# Reshaping a nanobody's interface with a death domain protein

The starting design was a nanobody (VHH) modelled against a mostly helical patch of a death domain-containing protein from Amniota. All structures and effects on binding described here came from computation, and none was measured.

Target sequence, possibly a single domain of the protein: MACVCSIDILKLVAAQVGSQWKDIYQLLCNASEREVAAFSNGYTADHERAYAALQHWTIRGPEASLAQLISALRQHRRNDVVEKIRGLMEDTAQTIFSVMWFKKALSYP

Starting nanobody: EVQLVESGGGLVQAGGSLRLSCVASGITIGNYPMAWYRQPPGNERDWVATIMGSLLIYADSVKGRFTVSRDNAKNTLYLQMNSLEPEDTATYYCWDHESRIWGQGTLVTVSS

The predicted pose of the binder on its target:
């Protein structure tokens, strides 16, 4: 089943996580500090760094999924961002599939 | 219609250098994210390097030795590989994230 990590979801997360983007990216990609530094050096604002890092996560890992992103956000105590993802999907998709898929992602250990 | 064609692979001794090319047709590569992957014999395909606009990102195993670049006038992505090691032996593929198209690959063999 296709991952629902749309550009809009990635932009939402990037806008919310601030400097936590480093820890979240490292968790998602098992990335070294040197890899993280590429994003820090490439941009000046944390939201830009976060978006580039999350986008690269989807490039680097073709199995990237919304469930993985939600799990990482929860591990870093960002359930507030997880709820914003839920709201975005309910507002934009309006399909039973998107809502059901999001519920499955929340049950991911 | 969209095609990526890799070239520049071959047999090289350890410590040597090669430059791989990936010529795109049917699309303009522009600033879209593109990547190099490699598949060692009998193993899974591994990520090597990404170019995203001006941002260059490398796997730890190749950082400092490989350089990714592109020439938009030639619609071509490059991978400069220096200080090659036998562990770099693989078929190298370019990847266009937007079209989700792989090239056919180019074989690099690094002898000790």
């Amino acid at each position: 089943m296709a991952c629902v990590c749309s550009i809009d979801i990635l932009k939402l997360v990037a806008a919310q996580v601030g400097s936590q983007w480093k820890d979240i990216y490292q968790l998602l990609c098992n990335a070294s500090e040197r890899e993280v530094a590429a994003f820090s050096n490439g941009y000046t604002a944390d939201h830009e760094r976060a978006y580039a890092a999350l986008q690269h996560w989807t490039i680097r890992g073709p199995e990237a999924s919304l469930a993985q992103l939600i799990s990482a956000l929860r591990q870093h105590r960002r359930n507030d961002v997880v709820e914003k993802i839920r709201g975005l999907m309910e507002d934009t998709a309006q399909t039973i599939f998107s809502v059901m898929w999001f519920k499955k992602a929340l049950s991911y250990p | 219609e969209v095609q990526l064609v890799e070239s520049g692979g071959g047999l090289v001794q350890a410590g040597g250098s090669l430059r791989l090319s990936c010529v795109a047709s049917g699309i303009t590569i522009g600033n879209y994210p593109m990547a190099w992957y490699r598949q060692p014999p009998g193993n899974e395909r591994d990520w090597v390097a990404t170019i995203m606009g001006s941002l260059l990102i490398y796997a730890d195993s190749v950082k400092g030795r490989f350089t990714v670049s592109r020439d938009n006038a030639k619609n071509t992505l490059y991978l400069q590989m220096n200080s090659l090691e036998p562990e770099d032996t693989a078929t190298y593929y370019c990847w266009d994230h937007e079209s989700r198209i792989w090239g056919q690959g180019t074989l690099v063999t690094v002898s000790s």

Residues are numbered sequentially along each chain, not by an antibody scheme.

In the nanobody's CDR2, T50 hydrogen-bonded to target H56 and rested against it. M52 lay against target A52, Q55, H56 and I59, L55 against target A38 and F39, and I57 against target F39 and H56. Both P33 in CDR1 and H97 in CDR3 touched target I59. From the framework, Y37 hydrogen-bonded to the backbone of target I59, W47 met target E35, H56 and R60, and D60 hydrogen-bonded to target S32.

Each trial made substitutions in the best nanobody so far, called the reference, and was judged against it.

## The surface around target H56 and I59

Trial 1, P33→Y + T50→E + L55→Y, was predicted to bind far more weakly than the starting design. The variant could not be placed reliably, so its new contacts were unknown. Tyrosines may have crowded the sites beside target I59 and F39, or glutamate may have been a poor replacement for the small hydroxyl-bearing side chain at target H56.

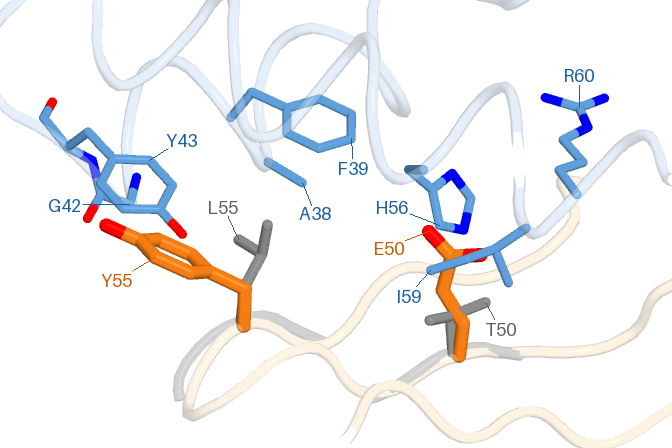
L55→Y and T50→E laid onto the reference pose, with old side chains in gray, new ones in orange and target residues, including A38, F39 and H56, in blue. Only one of the repeated predictions is pictured each time, with dashes for its possible hydrogen bonds; some don't hold up in repeat predictions, and the text doesn't count them.

In trial 2, P33→H + M52→V + I57→T was computed to be strongly unfavorable. No dependable arrangement of the complex emerged. Both CDR2 substitutions shortened side chains that had reached target H56, so lost nonpolar contact was a plausible cause, though inseparable from the change in CDR1.

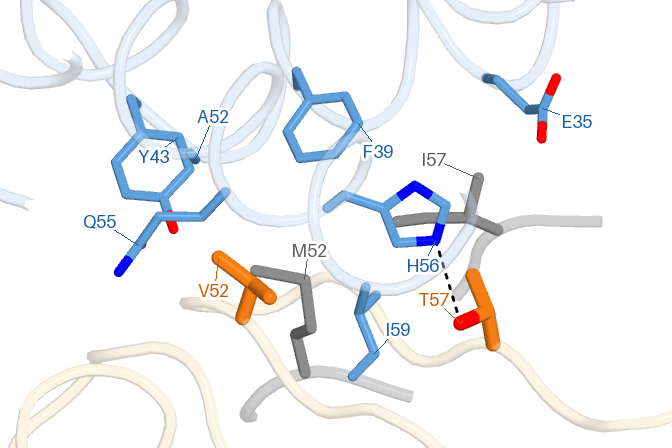
M52→V and I57→T with target F39, A52, Q55 and H56.

Trial 3 made T50→A alone, and predicted affinity was far lower. Alanine lacks the hydroxyl with which threonine could hydrogen-bond to target H56, as well as some of its bulk. The binding mode became uncertain after this small deletion, suggesting that the threonine helped anchor the interface.

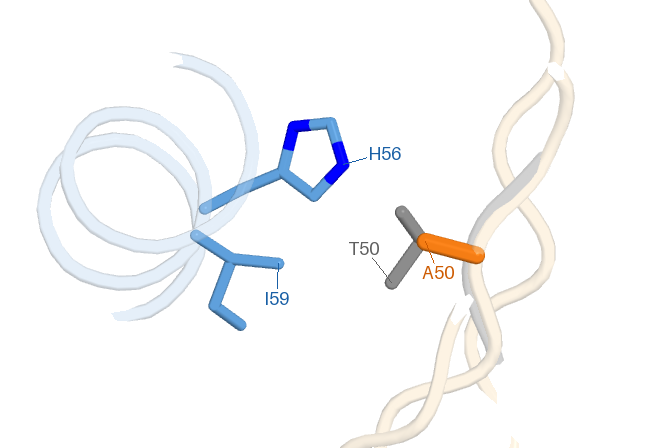
T50→A laid onto the reference pose, beside target H56 and I59.

M52→D + I57→V + H97→F, in trial 4, was predicted to be highly deleterious. It put a charge where methionine had lain along the target helix, trimmed the side chain next to target F39, and replaced histidine with a nonpolar ring by target I59. Burying a carboxylate is usually costly, but without a trustworthy structure no single cause could be identified.

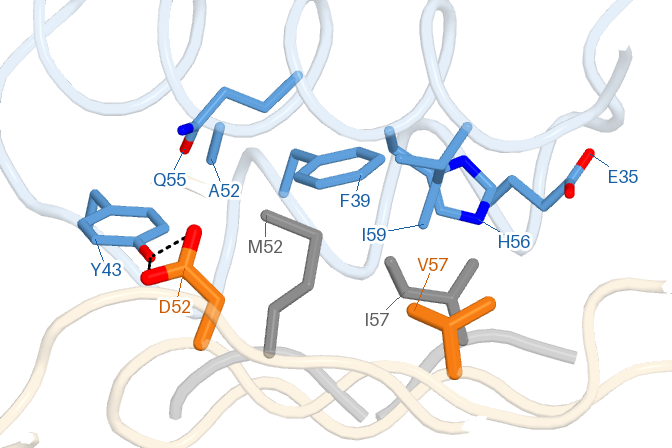
M52→D and I57→V with target F39, A52, H56 and I59.

Trial 5 introduced H97→N, which was computed to be favorable. Asparagine touched target I59 just as histidine had, so the contacts did not explain the gain. A compact polar amide may simply have fitted this spot more comfortably than a ring. The N97 design became the reference.

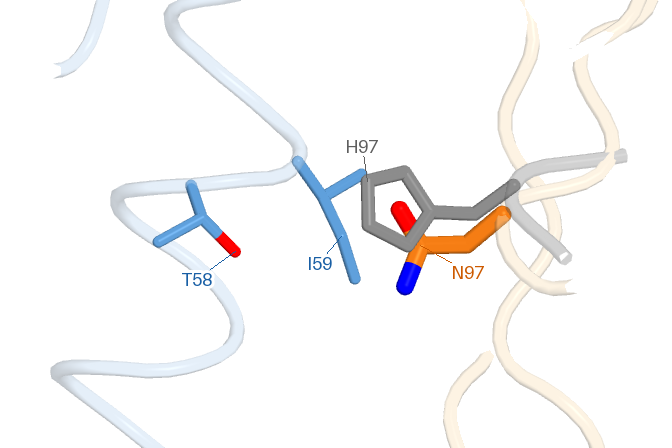
H97→N beside target T58 and I59.

With P33→K + M52→E + N97→F in trial 6, the nanobody was predicted to bind much more weakly. In the reference, P33 and N97 had contacted target I59, while M52 had met target A52 and H56. The variant had no reliable placement. Long charged side chains may have suited these close contacts poorly, and the phenylalanine could also have contributed.

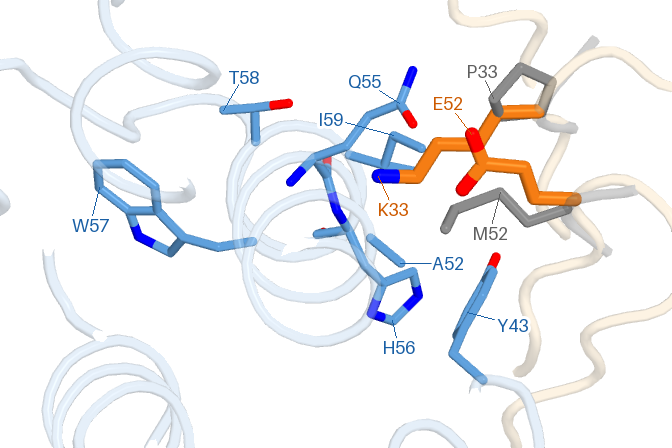
M52→E and P33→K laid onto the reference pose, near target A52, Q55, H56 and I59.

## CDR2 beside target A38 and F39

In trial 7, L55→W lowered predicted affinity. Leucine had rested on target A38 and F39. Tryptophan kept the contact with target F39, reached target A52 and hydrogen-bonded to the backbone of target A38. Accommodating the large indole may have cost more than these interactions returned, a reminder that a new hydrogen bond need not improve a design.

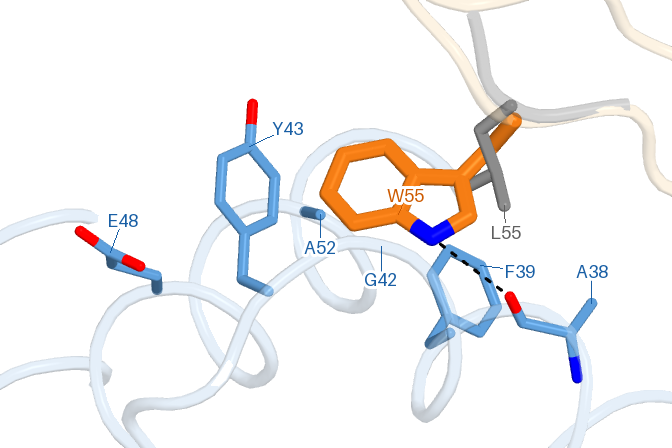
L55→W among target A38, F39, Y43 and A52.

Trial 8 combined S54→T + L55→V + I57→L and was predicted to bind more tightly. T54 grazed target G42, where serine had made no steady contact. V55 retained target A38 and F39 and added Y43, while L57 met target E35, F39 and H56, as isoleucine had in the reference. Elsewhere, nanobody Y37 settled against target I59 and nanobody M52 against target F39. The nanobody also lost the contacts of P33 with target I59 and W47 with target E35, along with the hydrogen bond from D60 to target S32.

Reshaping the aliphatic side chains may have improved the fit around target F39, although no substitution could be credited individually. All three were carried forward with N97 as the new reference.

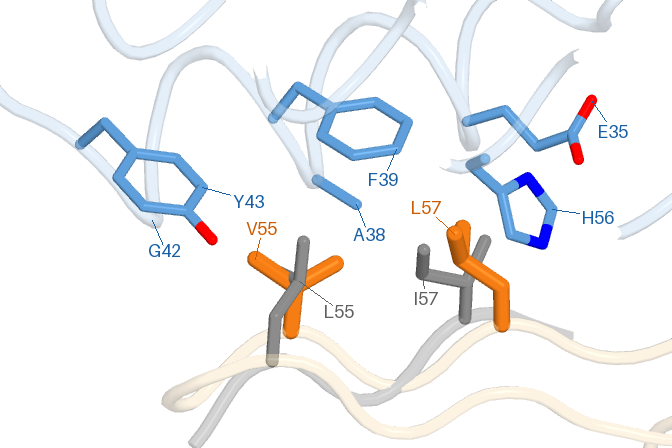
I57→L and L55→V with target E35, A38, F39, Y43 and H56.

L57→Q, the sole substitution in trial 9, was computed to be unfavorable. Glutamine stayed against target H56 but gave up leucine's contacts with target E35 and F39, probably because an amide is a poorer partner for the phenyl ring. Nanobody P33 gained a contact with target Q55, and nanobody R100 a hydrogen bond to the backbone of target C5, but these did not compensate.

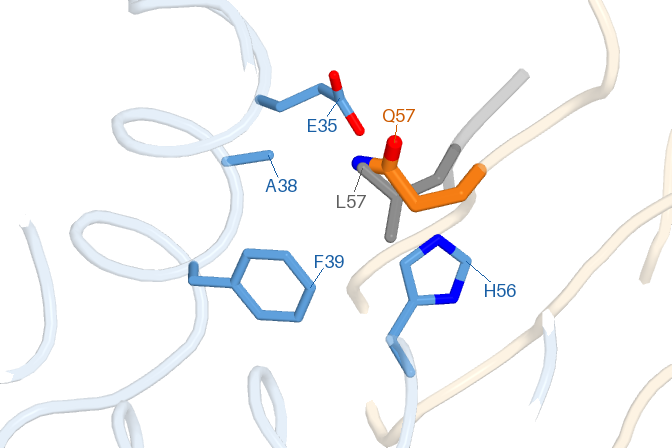
L57→Q with target E35, F39 and H56.

## CDR3 and the neighboring CDR2 contacts

Trial 10 tested N97→F by itself, and it was predicted to be strongly deleterious. Asparagine had sat against target I59, whereas the phenylalanine variant found no convincing position on the target. Even beside a hydrophobic residue, this site may have had too little room for a phenyl ring or a need for a polar group. F97 could therefore have contributed to the losses in trials 4 and 6.

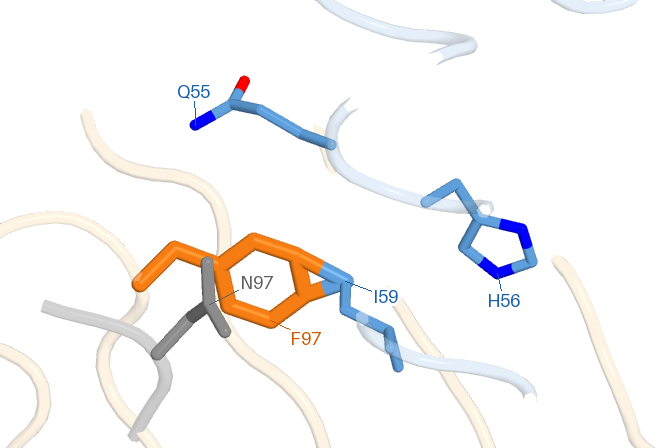
N97→F near target Q55, H56 and I59.

Predicted affinity was far lower for T50→L + V55→M + N97→S in trial 11. The modelled complex was too uncertain to interpret. Leucine could not preserve threonine's hydrogen bond to target H56, echoing trial 3, but the longer side chain near target F39 and the shorter one near target I59 may also have mattered.

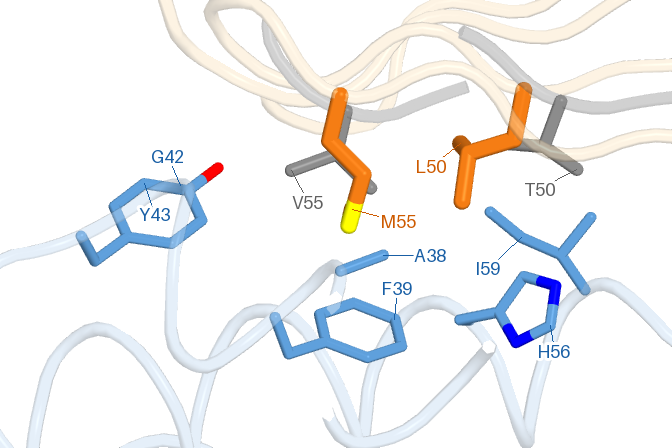
V55→M and T50→L with target A38, F39, Y43 and H56.

In trial 12, R100→I was predicted to be neutral. Neither arginine nor isoleucine made a lasting contact with the target, which may explain why exchanging a charged side chain for a hydrophobic one mattered so little. Nanobody V55 lost its contact with target Y43 at no evident cost. The reference kept R100.

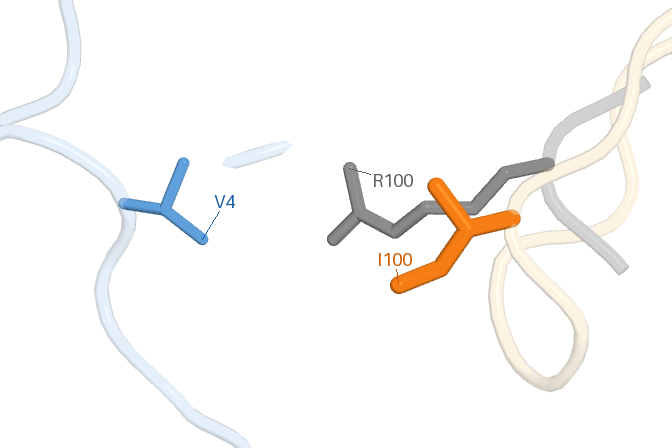
R100→I with target V4.

## CDR2 across target E35, F39 and H56

Trial 13, L57→H, was computed to be very unfavorable. Leucine had spanned target E35, F39 and H56, and with histidine the nanobody could no longer be positioned with confidence. A flat, polar ring was presumably a poor match for a site that accommodated a branched hydrocarbon.

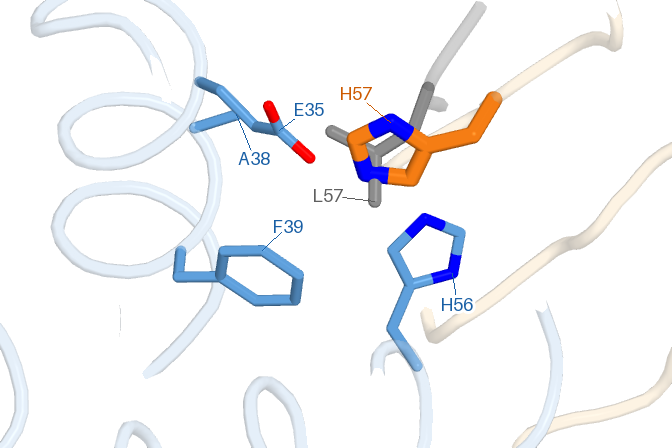
L57→H beside target E35, F39 and H56.

The L57→N variant of trial 14 was predicted to bind far more weakly. Like glutamine, asparagine retained target H56 and lost target E35 and F39, and nanobody R100 again hydrogen-bonded to the backbone of target C5. Being shorter than glutamine, it may have filled the site even less well. Together, the single substitutions here suggested a need for nonpolar contact bridging target F39 and H56.

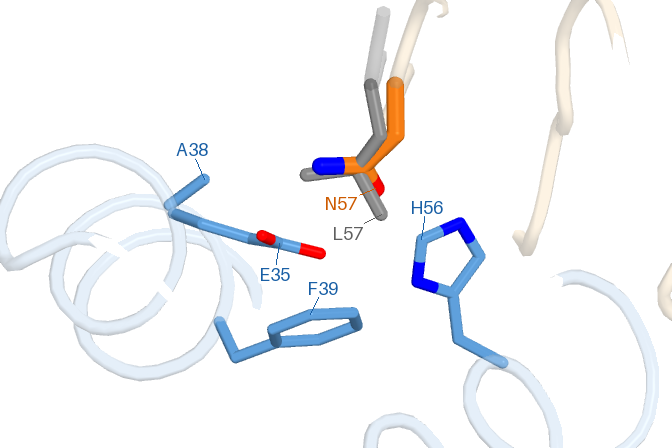
L57→N beside target E35, A38, F39 and H56.

Trial 15 made V55→L + L57→V + N97→H, and predicted affinity fell sharply. L55 touched target A38 and F39 but not Y43, V57 kept leucine's partners, and H97 met target T58 as well as I59. Nanobody P33 and T50 gained contacts with target I59, and nanobody W47 with target E35. However, the nanobody's Y37 no longer leaned on target I59, nor its M52 on target F39.

Two substitutions restored starting residues, and several contact changes from trial 8 were reversed. The quality of the fit seemed to matter more than the number of residues touched.

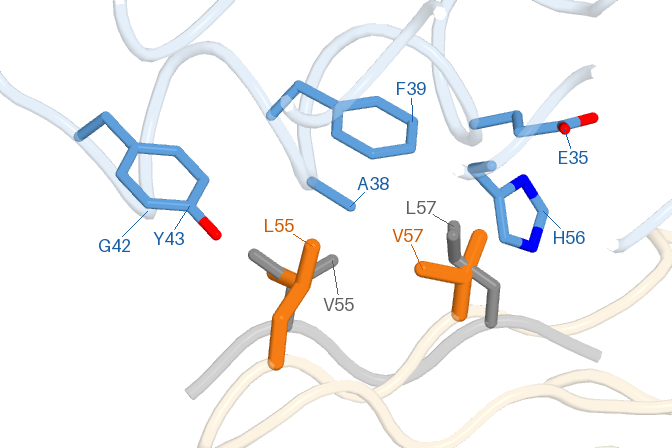
L57→V and V55→L with target E35, A38, F39, Y43 and H56.

G53→V + V55→I + N97→D was predicted to be deleterious in trial 16. V53 lost glycine's faint contact with target Y43, I55 added target G42 to valine's partners, and D97 remained against target I59. Nanobody P33 gained target Q55 and I59, while nanobody M52 lost target F39. That loss, the new charge or reduced loop flexibility without glycine could each have been responsible.

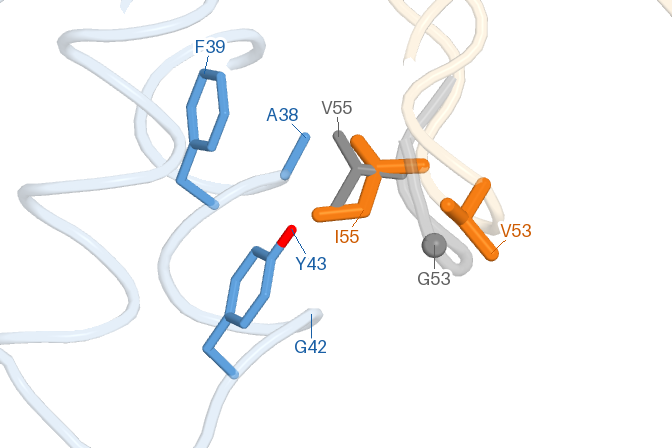
V55→I and G53→V near target A38, F39, G42 and Y43.

In trial 17, T50→S + M52→N + L57→D was computed to be highly unfavorable. No reliable binding geometry was obtained. Serine retained a hydroxyl, but M52, which had touched target F39 and A52, and L57 both gave way to short polar side chains. This probably stripped much of the nonpolar cover from target F39.

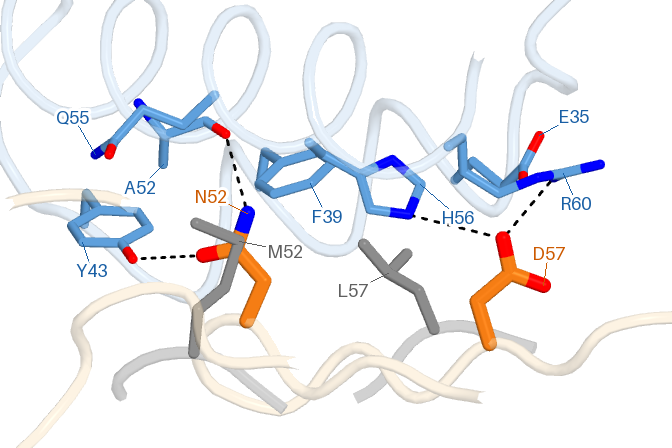
M52→N and L57→D with target E35, F39, A52 and H56.

Trial 18, T50→V + G53→S + L57→A, gave much lower predicted affinity. Its contacts could not be assigned with confidence. Valine resembles threonine in shape but has no hydroxyl to offer target H56, and alanine was probably too short to span leucine's site. The effect of serine near target Y43 could not be separated from these changes.

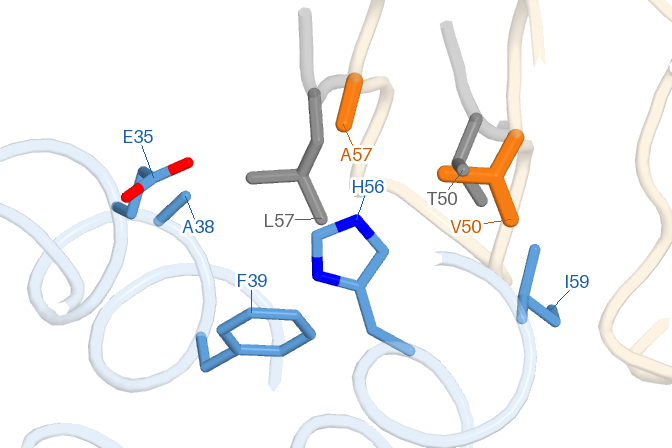
L57→A and T50→V with target E35, F39, H56 and I59.

## CDR1 and CDR3 at the rim

With Y32→E + S99→N + R100→I, the nanobody of trial 19 was predicted to bind more tightly. None of these positions made steady contact with the target before or after. Nanobody P33 gained a contact with target Q55 and nanobody V55 lost target Y43, which did not readily explain the improvement. Because R100→I alone had been predicted to be neutral, the gain probably involved one or both of the other substitutions, perhaps through loop shape or overall charge. All three were kept.

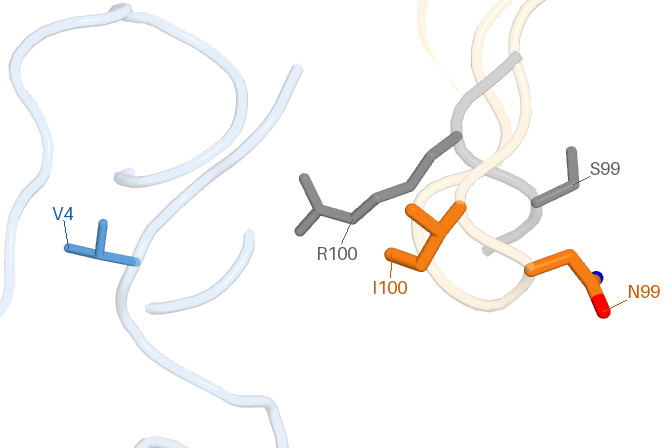
R100→I and S99→N with target V4.

## The interface as a whole

The best design overall was that of trial 19, carrying Y32→E + S54→T + L55→V + I57→L + H97→N + S99→N + R100→I. Its predicted affinity was far higher than that of the starting nanobody, and its interface was modelled with moderate confidence.

Final nanobody: EVQLVESGGGLVQAGGSLRLSCVASGITIGNEPMAWYRQPPGNERDWVATIMGTVLLYADSVKGRFTVSRDNAKNTLYLQMNSLEPEDTATYYCWDNENIIWGQGTLVTVSS

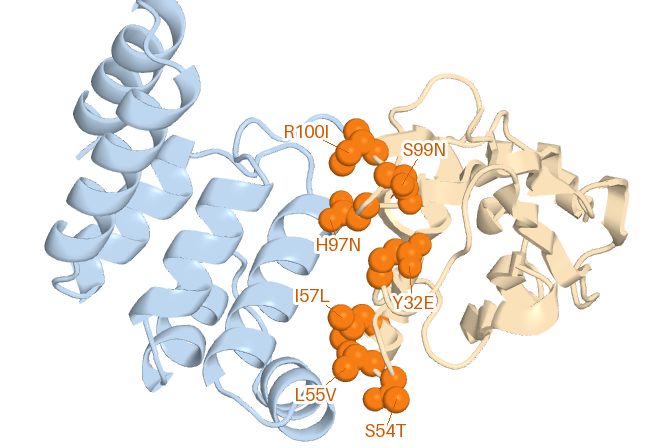
The final complex, with the target in pale blue, the nanobody in pale orange and side chains that differ from the start as orange spheres.

The predictions favored a binder that covered target F39 and H56 with well-fitted nonpolar side chains and offered target H56 a hydrogen bond. In CDR2, T50 supplied that bond, L57 spanned target E35, F39 and H56, and the compact V55 rested on target A38 and F39. Nanobody M52 contacted target F39, A52 and H56 and made a backbone hydrogen bond to target Y43, although it was never substituted alone. Beside target I59, the preferred residue was the small, neutral N97, accompanied by framework Y37. Further support came from nanobody W47 on target H56 and R60, nanobody P33 on target Q55, and nanobody W95 on target M1.

The predictions disfavored removing the nanobody's T50, making its position 57 polar, or placing tryptophan at 55 or phenylalanine at 97. Combinations that put short or charged residues at 52 also fared poorly. The computed gains came from modest changes in shape that preserved the chemical character of the central contacts, with larger chemical changes accepted at the rim.